Designing a minibinder against ribosomal protein uL10

The target was bacterial uL10, a protein of the large ribosomal subunit. Its site was a stretch of helices and loops, with hydrophobic side chains lying among charged ones.

Target sequence: MKTREQKQREIELLADAFRRSPNIFLISFEGLSVAKDWELRRRLRQAANGGITYRVVKNRLAQKAAQGTPLEALSDQFRGMTAVALSQDDPVTVAKVLTEFAKENRGLQFKGAIVEGRVIDLEQVKALASLPSRAELLAQIAGLIHLQAQRIVNVINGVTRNLVVVLGQVRDQKAAE

Starting binder, 72 residues with two helices: SDDEDETPEEKEERDRRDLAEFLKNAAKAYIKGAKAFHKVVGDSPEAMEAFDKAFRRAVIISYLDMVAAKNQ

Predicted complex (target, then binder):
């Protein structure tokens, strides 16, 4: 059993992680074998190149650490075998990996999620997984704009042509107001 | 909701159409937003990355809000 000081240090580290991460996914891994847990961790590492933290948490410590964060709204979900997946800026990739893995492995289930600091429900997690990933989003948007190829060229050219003029126009508009 | 009689296949097709429409609107918003942002801030690699990050966040929030409104 850990000392009171060791438990407090763990709470503080976990609380700092929760505060720094606007995207937190709470899952149950009950029914996952050790081999499947290793596979989940591998997929998360590969998908985000190390940008996702996946941790099994002790429920009582995690509840204390969640106080004062948006995760506090999910405090009642810290029961049973609980893990968290944390991401600072790529919740879509986390949602995709977890949703796909959950389809293949019924031992993994969602308990709740915080995305961009907001509590979302299971339907919103599934919807998030349907969005294009970071690179894919920009590529799909560029493809949609490409059917309007002249518009893409005009936007890029407009920014380049107007760099110096924009600075002058902003100053002039503020003076006229 | 009116969708209670909807089959799983019909729901999945509607969700695909809704996402495709949302992404078309997001592309229009990207063009307008990028133009306005870079007109003021410029087009350095740092400025472009900052805009793209803010835009991705806006897309996520807007889509999740749309999904929540549909499920009421």
């Amino acid at each position: 059993m850990k000392t009171r000081e060791q438990k407090q240090r763990e709470i503080e580290l976990l609380a700092d992680a929760f505060r720094r991460s606007p995207n937190i996914f709470l899952i149950s891994f009950e029914g996952l074998s050790v081999a499947k847990d290793w596979e989940l961790r591998r997929r998360l590492r590969q998908a985000a190149n190390g940008g996702i933290t996946y941790r099994v948490v002790k429920n009582r410590l995690a509840q204390k650490a969640a106080q004062g964060t948006p995760l506090e709204a999910l405090s009642d979900q810290f029961r049973g075998m609980t893990a968290v997946a944390l991401s600072q800026d790529d919740p879509v990739t986390v949602a995709k990996v977890l949703t796909e893995f959950a389809k293949e492995n019924r031992g993994l289930q969602f308990k709740g999620a915080i995305v961009e600091g907001r509590v979302i429900d299971l339907e919103q997690v599934k919807a998030l997984a349907s969005l294009p990933s970071r690179a894919e989003l920009l590529a799909q948007i560029a493809g949609l704009i490409h059917l309007q190829a002249q518009r893409i060229v005009n936007v890029i050219n407009g920014v380049t042509r107007n760099l110096v003029v924009v600075l002058g126009q902003v100053r002039d508009q503020k003076a006229a107001e | 909701s009116d969708d209670e009689d909807e089959t799983p296949e019909e729901k999945e097709e509607r969700d695909r159409r809704d996402l495709a429409e949302f992404l078309k609107n997001a592309a229009k918003a990207y063009i307008k937003g990028a133009k306005a942002f870079h007109k003021v801030v410029g087009d350095s690699p740092e400025a472009m990355e900052a805009f793209d990050k803010a835009f991705r966040r806006a897309v996520i929030i807007s889509y999740l809000d749309m999904v929540a409104a549909k499920n009421q």

All the structures and binding outcomes here were computed; none was measured. In each round, a script made swaps in the binder, always working from the best design so far.

1. We began with K11A, I61V and A68R. Binder Ile61 rested against target Glu116, while Lys11 and Ala68 only grazed the target. Relative to the start, the variant was predicted to bind about the same, and it was set aside. Arg68 hydrogen-bonded to target Gln124 and the Val119 backbone, and the pose shifted, but the added contacts brought no clear predicted gain.

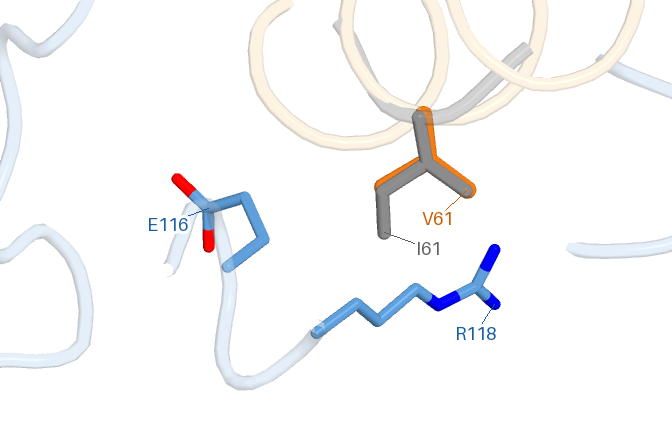
I61V beside target Glu116 and Arg118, with the old side chain gray, the new one orange and target residues blue. Only one of the repeated predictions is pictured each time, with dashes for its possible hydrogen bonds; the text counts only contacts that most of the models share.

2. Next came A27E, A50G and R56Y. Ala27 touched target Leu144, Ala50 had no lasting contact, and Arg56, on the second helix, lay against target Arg134 and Leu137. The predicted consequence was improved binding, and all three were kept. Tyr56 packed against target Val92, Ser133, Arg134 and Leu137 and hydrogen-bonded to the backbone of Pro132 and Arg134, while Glu27 added target Ile141. Trading charge repulsion for hydrogen bonds plausibly helped, though no swap was tested alone.

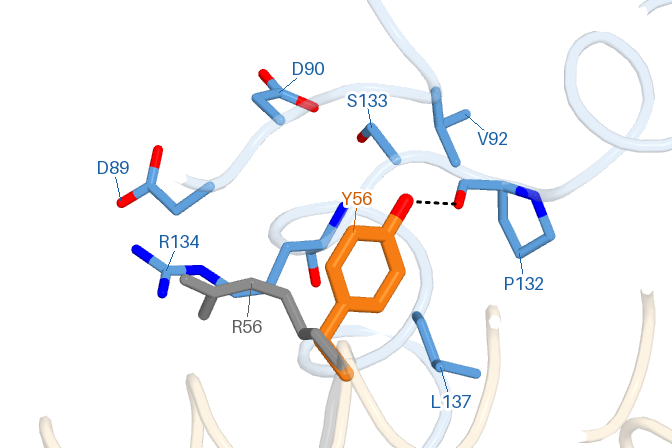
R56Y among target Val92, Pro132, Ser133, Arg134 and Leu137.

3. This round tried K28V, I61Q and D65E. Lys28 had no regular partner, Ile61 touched target Glu116, and Asp65 formed a salt bridge with target Arg118. With these swaps made, predicted binding went down, so they were dropped. Gln61 and Glu65 kept the same partners, leaving the loss unexplained.

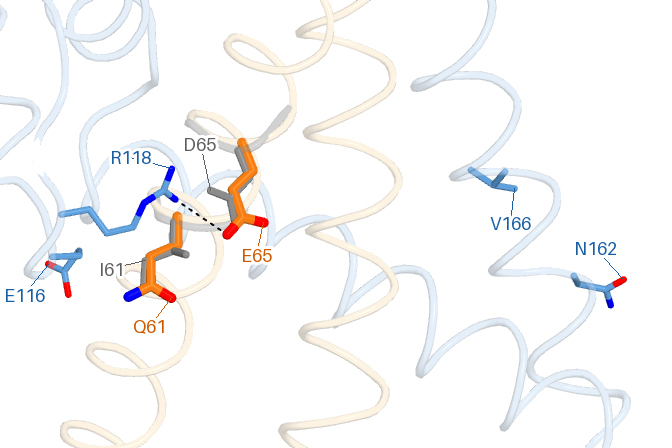
I61Q and D65E with target Glu116 and Arg118.

4. L19V, V59Y and I60W followed. Leu19 touched target Ser130, Val59 met target Leu137, and Ile60 nestled against target Pro91, Val92 and Leu128. As for binding, the prediction was a far looser hold, and the variant was discarded. It could not be placed reliably; perhaps two large rings crowded a surface suited to smaller side chains.

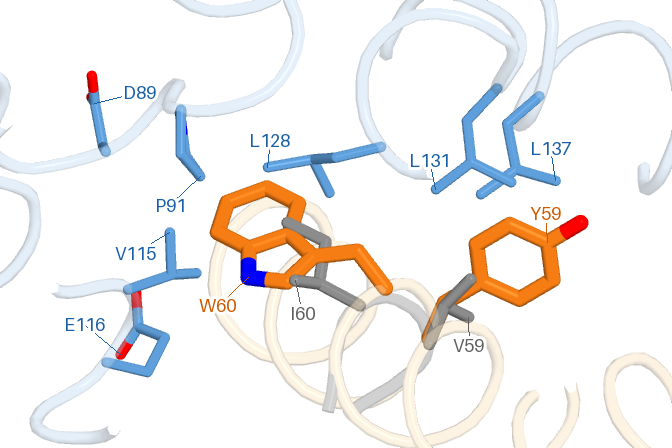
I60W and V59Y near target Pro91, Leu128 and Leu137.

5. Then came F55L, R57K and I61V, all on the second helix. Phe55 brushed target Leu137 and Ile141, while Arg57 formed a salt bridge with target Glu116, which Ile61 also touched. The swaps left a far weaker predicted binder and were rejected. No dependable pose emerged. Since Val61 had been tolerated in round 1, suspicion fell on the other two.

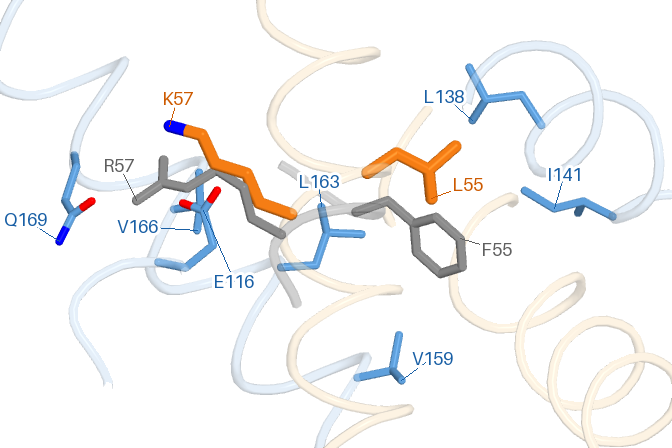
F55L and R57K with target Glu116, Leu138 and Ile141.

6. The next set was K32S, I60A and I61Q. Lys32 had no stable contact, Ile60 sat in the target's hydrophobic patch, and Ile61 lay against target Glu116. The computed affinity trailed that of the best design so far by a wide margin, and nothing was kept. The pose was uncertain, but alanine may have left the patch underfilled.

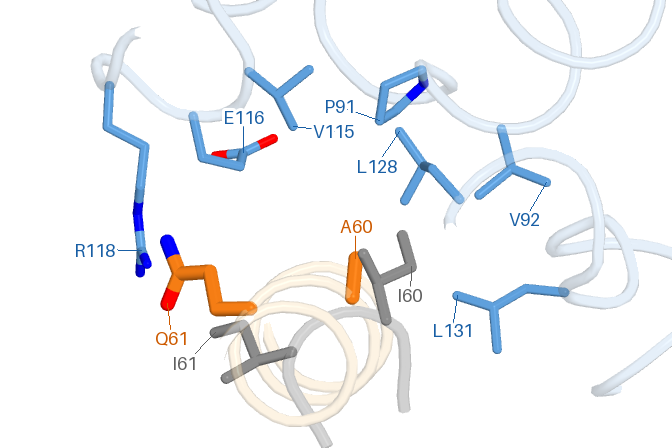
I60A and I61Q near target Pro91, Val92, Glu116 and Leu128.

7. D2P, M48W and A54G changed one loop residue and two in the second helix, none in steady contact with the target. Relative to the best design so far, this variant was predicted to bind better, and it took over. The pose shifted, but the new residues made no lasting contacts either, so the reason was unclear.

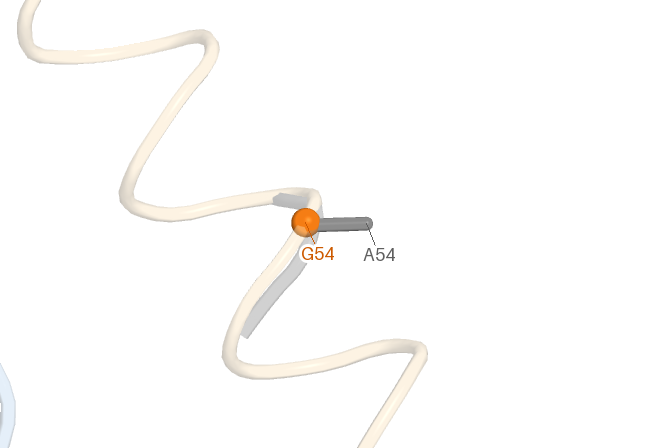
A54G, with no target residue close enough to draw.

8. We turned to E27Q, K53L and I61G. Glu27 touched target Ile141, Lys53 paired with target Asp89 and leaned on Arg134, and Ile61 met target Glu116. Here modelled binding worsened, and the swaps were dropped. Gln27 hydrogen-bonded to target Gln140, and the Gly61 backbone to target Arg118. Losing the salt bridge and the isoleucine's packing may have outweighed those gains.

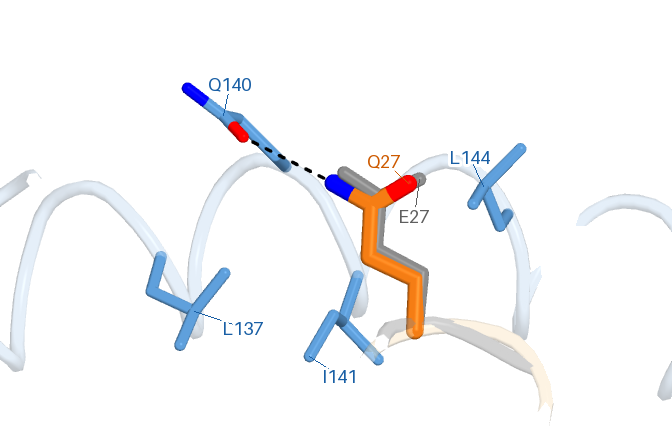
E27Q beside target Gln140, Ile141 and Leu144.

9. D5N and S44D lay in loops and E21R in the first helix, all at positions without a regular target partner. Once they were made, predicted binding went up, and they were carried forward. The pose moved, yet none of the three engaged the target, so contacts did not explain the gain.

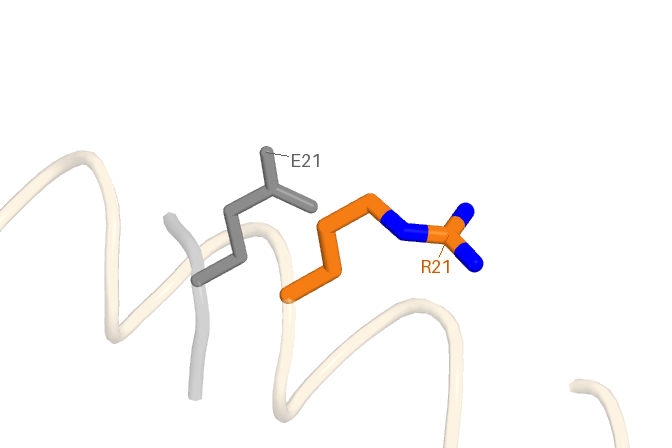
E21R, with no target residue near enough to show.

10. R21E and D44S reversed two of those swaps, alongside Y56K. Tyr56 had been hydrogen-bonding to the target backbone at Pro132 and Arg134. This binder was predicted to hold the target far more loosely and was discarded. No trustworthy pose was found. Lysine removed the ring and restored a positive charge near target Arg134, a likely cause, although the reversals could have contributed.

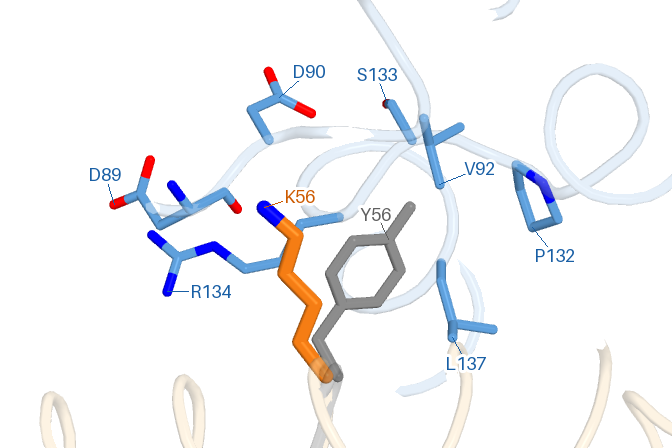
Y56K with target Val92, Pro132, Arg134 and Leu137.

11. Next were P2D, F37L and Y56F. Of the old residues, only Tyr56 consistently touched the target. These swaps left the binder much weaker in prediction and were not kept. Phe56 still packed against target Val92, Ser133 and Arg134, but the backbone hydrogen bonds vanished, as did the bridge from Lys53 to target Asp89. That suggested a role for the tyrosine hydroxyl.

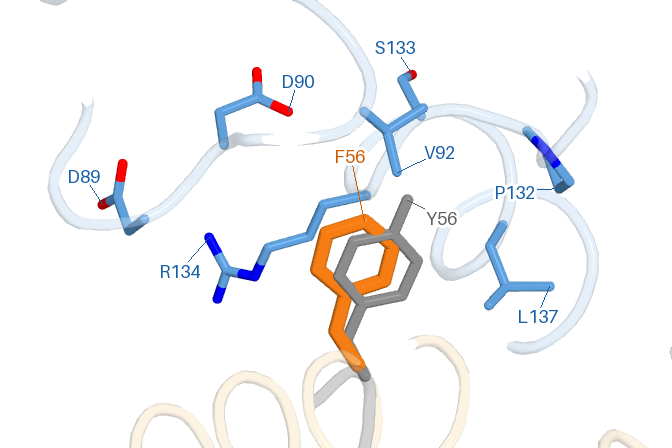
Y56F among target Asp89, Val92, Pro132, Ser133 and Arg134.

12. This round combined Y30F, Y56F and I60W. Tyr30, on the first helix, lay across target Leu138, Ile141 and Ile145, while Tyr56 and Ile60 shared target Val92. Expected affinity fell far short of the best design so far, which stayed. Phe30 retained only target Ile141, and Phe56 lacked the hydrogen bonds. Trp60 still reached the hydrophobic patch in a shifted pose, so the losses elsewhere may have mattered as much as its bulk.

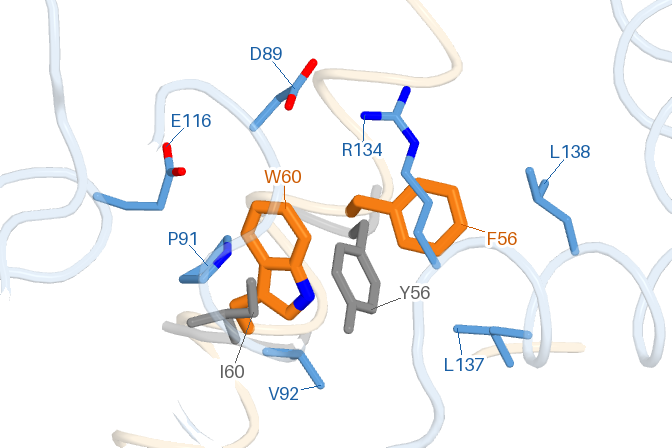
I60W and Y56F with target Pro91, Val92, Glu116 and Arg134.

13. L23I, V59H and L64H came next. Leu23 touched target Pro132, Val59 met target Leu137, and Leu64 sat among target Val115, Ile120, Gln124 and Leu128. Relative to the best design so far, the variant was expected to bind far worse, and it was rejected. It found no convincing pose; polar histidines plausibly suited these largely hydrophobic surfaces poorly.

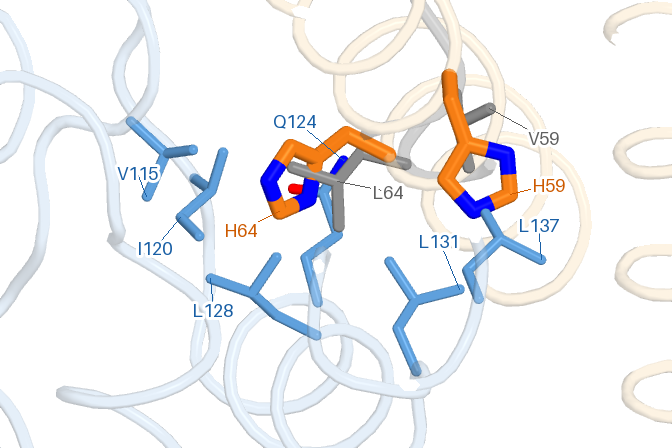
L64H and V59H near target Val115, Ile120, Leu128 and Leu137.

14. R21E, E27A and G50A restored three starting residues. Of those replaced, only Glu27 touched the target, at Ile141. In this case predicted binding roughly held, and the best design so far stayed. Ala27 kept that contact. The result hinted that R56Y had driven the gain in round 2, and that Arg21 was dispensable.

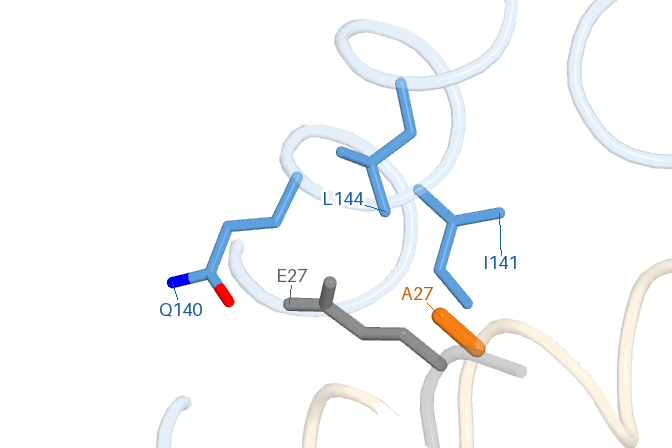
E27A beside target Gln140, Ile141 and Leu144.

15. D52P, K53R and L64Y all fell on the second helix. Asp52 touched target Leu138, Lys53 paired with target Asp89, and Leu64 packed near target Val115 and Ile120. With these in place, computed binding dropped steeply, and they were abandoned. The pose was unresolved. Proline may have disrupted the helix, or tyrosine may have been too bulky.

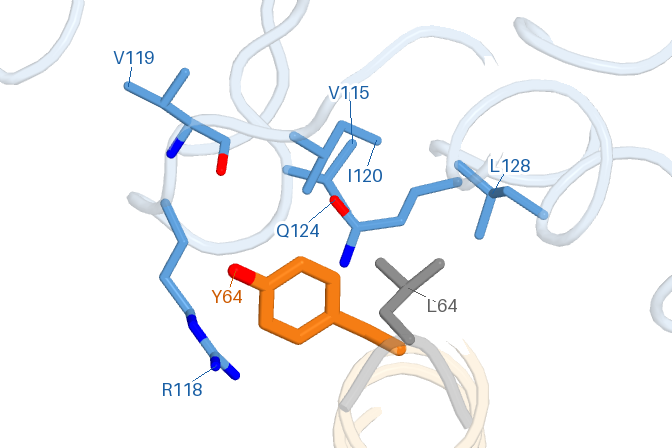
L64Y among target Val115, Ile120, Gln124 and Leu128.

16. E4D and H38Y, at positions lacking steady contacts, accompanied Y56F, where tyrosine bonded to the target backbone. On binding, the prediction was a much looser grip, and the swaps were dropped. Phe56 kept all of tyrosine's packing partners but lost its hydrogen bonds, again implicating the hydroxyl, though this swap was never made alone.

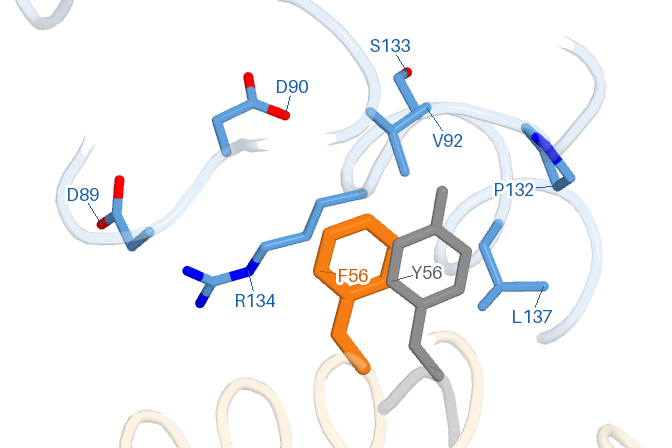
Y56F with target Val92, Pro132, Ser133, Arg134 and Leu137.

The overall best was the design from round 9, predicted to bind far better than the start, with a confidently modelled interface. It carried A27E, A50G and R56Y from round 2, D2P, M48W and A54G from round 7, and D5N, E21R and S44D from round 9.

Final sequence: SPDENETPEEKEERDRRDLARFLKNAEKAYIKGAKAFHKVVGDDPEAWEGFDKGFYRAVIISYLDMVAAKNQ

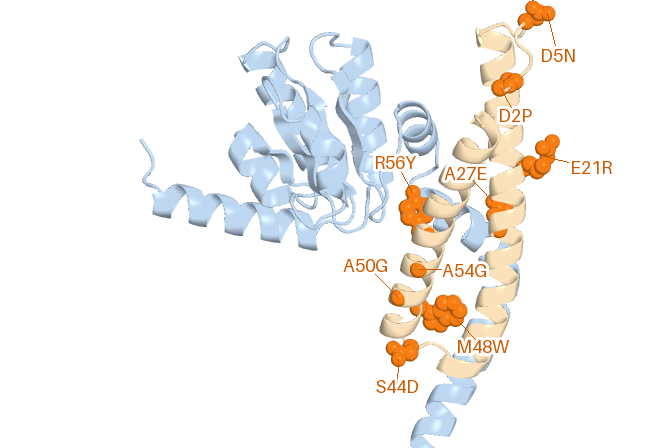
The whole final complex, with the target pale blue, the binder pale orange and side chains that differ from the start as orange spheres.

So what did this target want? The predictions favored an interface carried mainly by the binder's second helix, with tyrosine at position 56 supplying both a ring for packing and a hydroxyl for the target backbone at Pro132 and Arg134. They favored medium-sized hydrophobic side chains nearby: Val59 against target Leu137, Ile60 against target Pro91, Val92 and Leu128, and Leu64 against target Val115 and Ile120. Binder Tyr30 and Phe55 covered target Ile141, while binder Lys53, Arg57 and Asp65 paired with target Asp89, Glu116 and Arg118, respectively.

Because swaps came in groups, the things to avoid remained inferences. The predictions disfavored a positive charge or a missing hydroxyl at binder position 56, a much smaller or larger residue at 60, bulky or polar rings at 59 and 64, and proline within the second helix.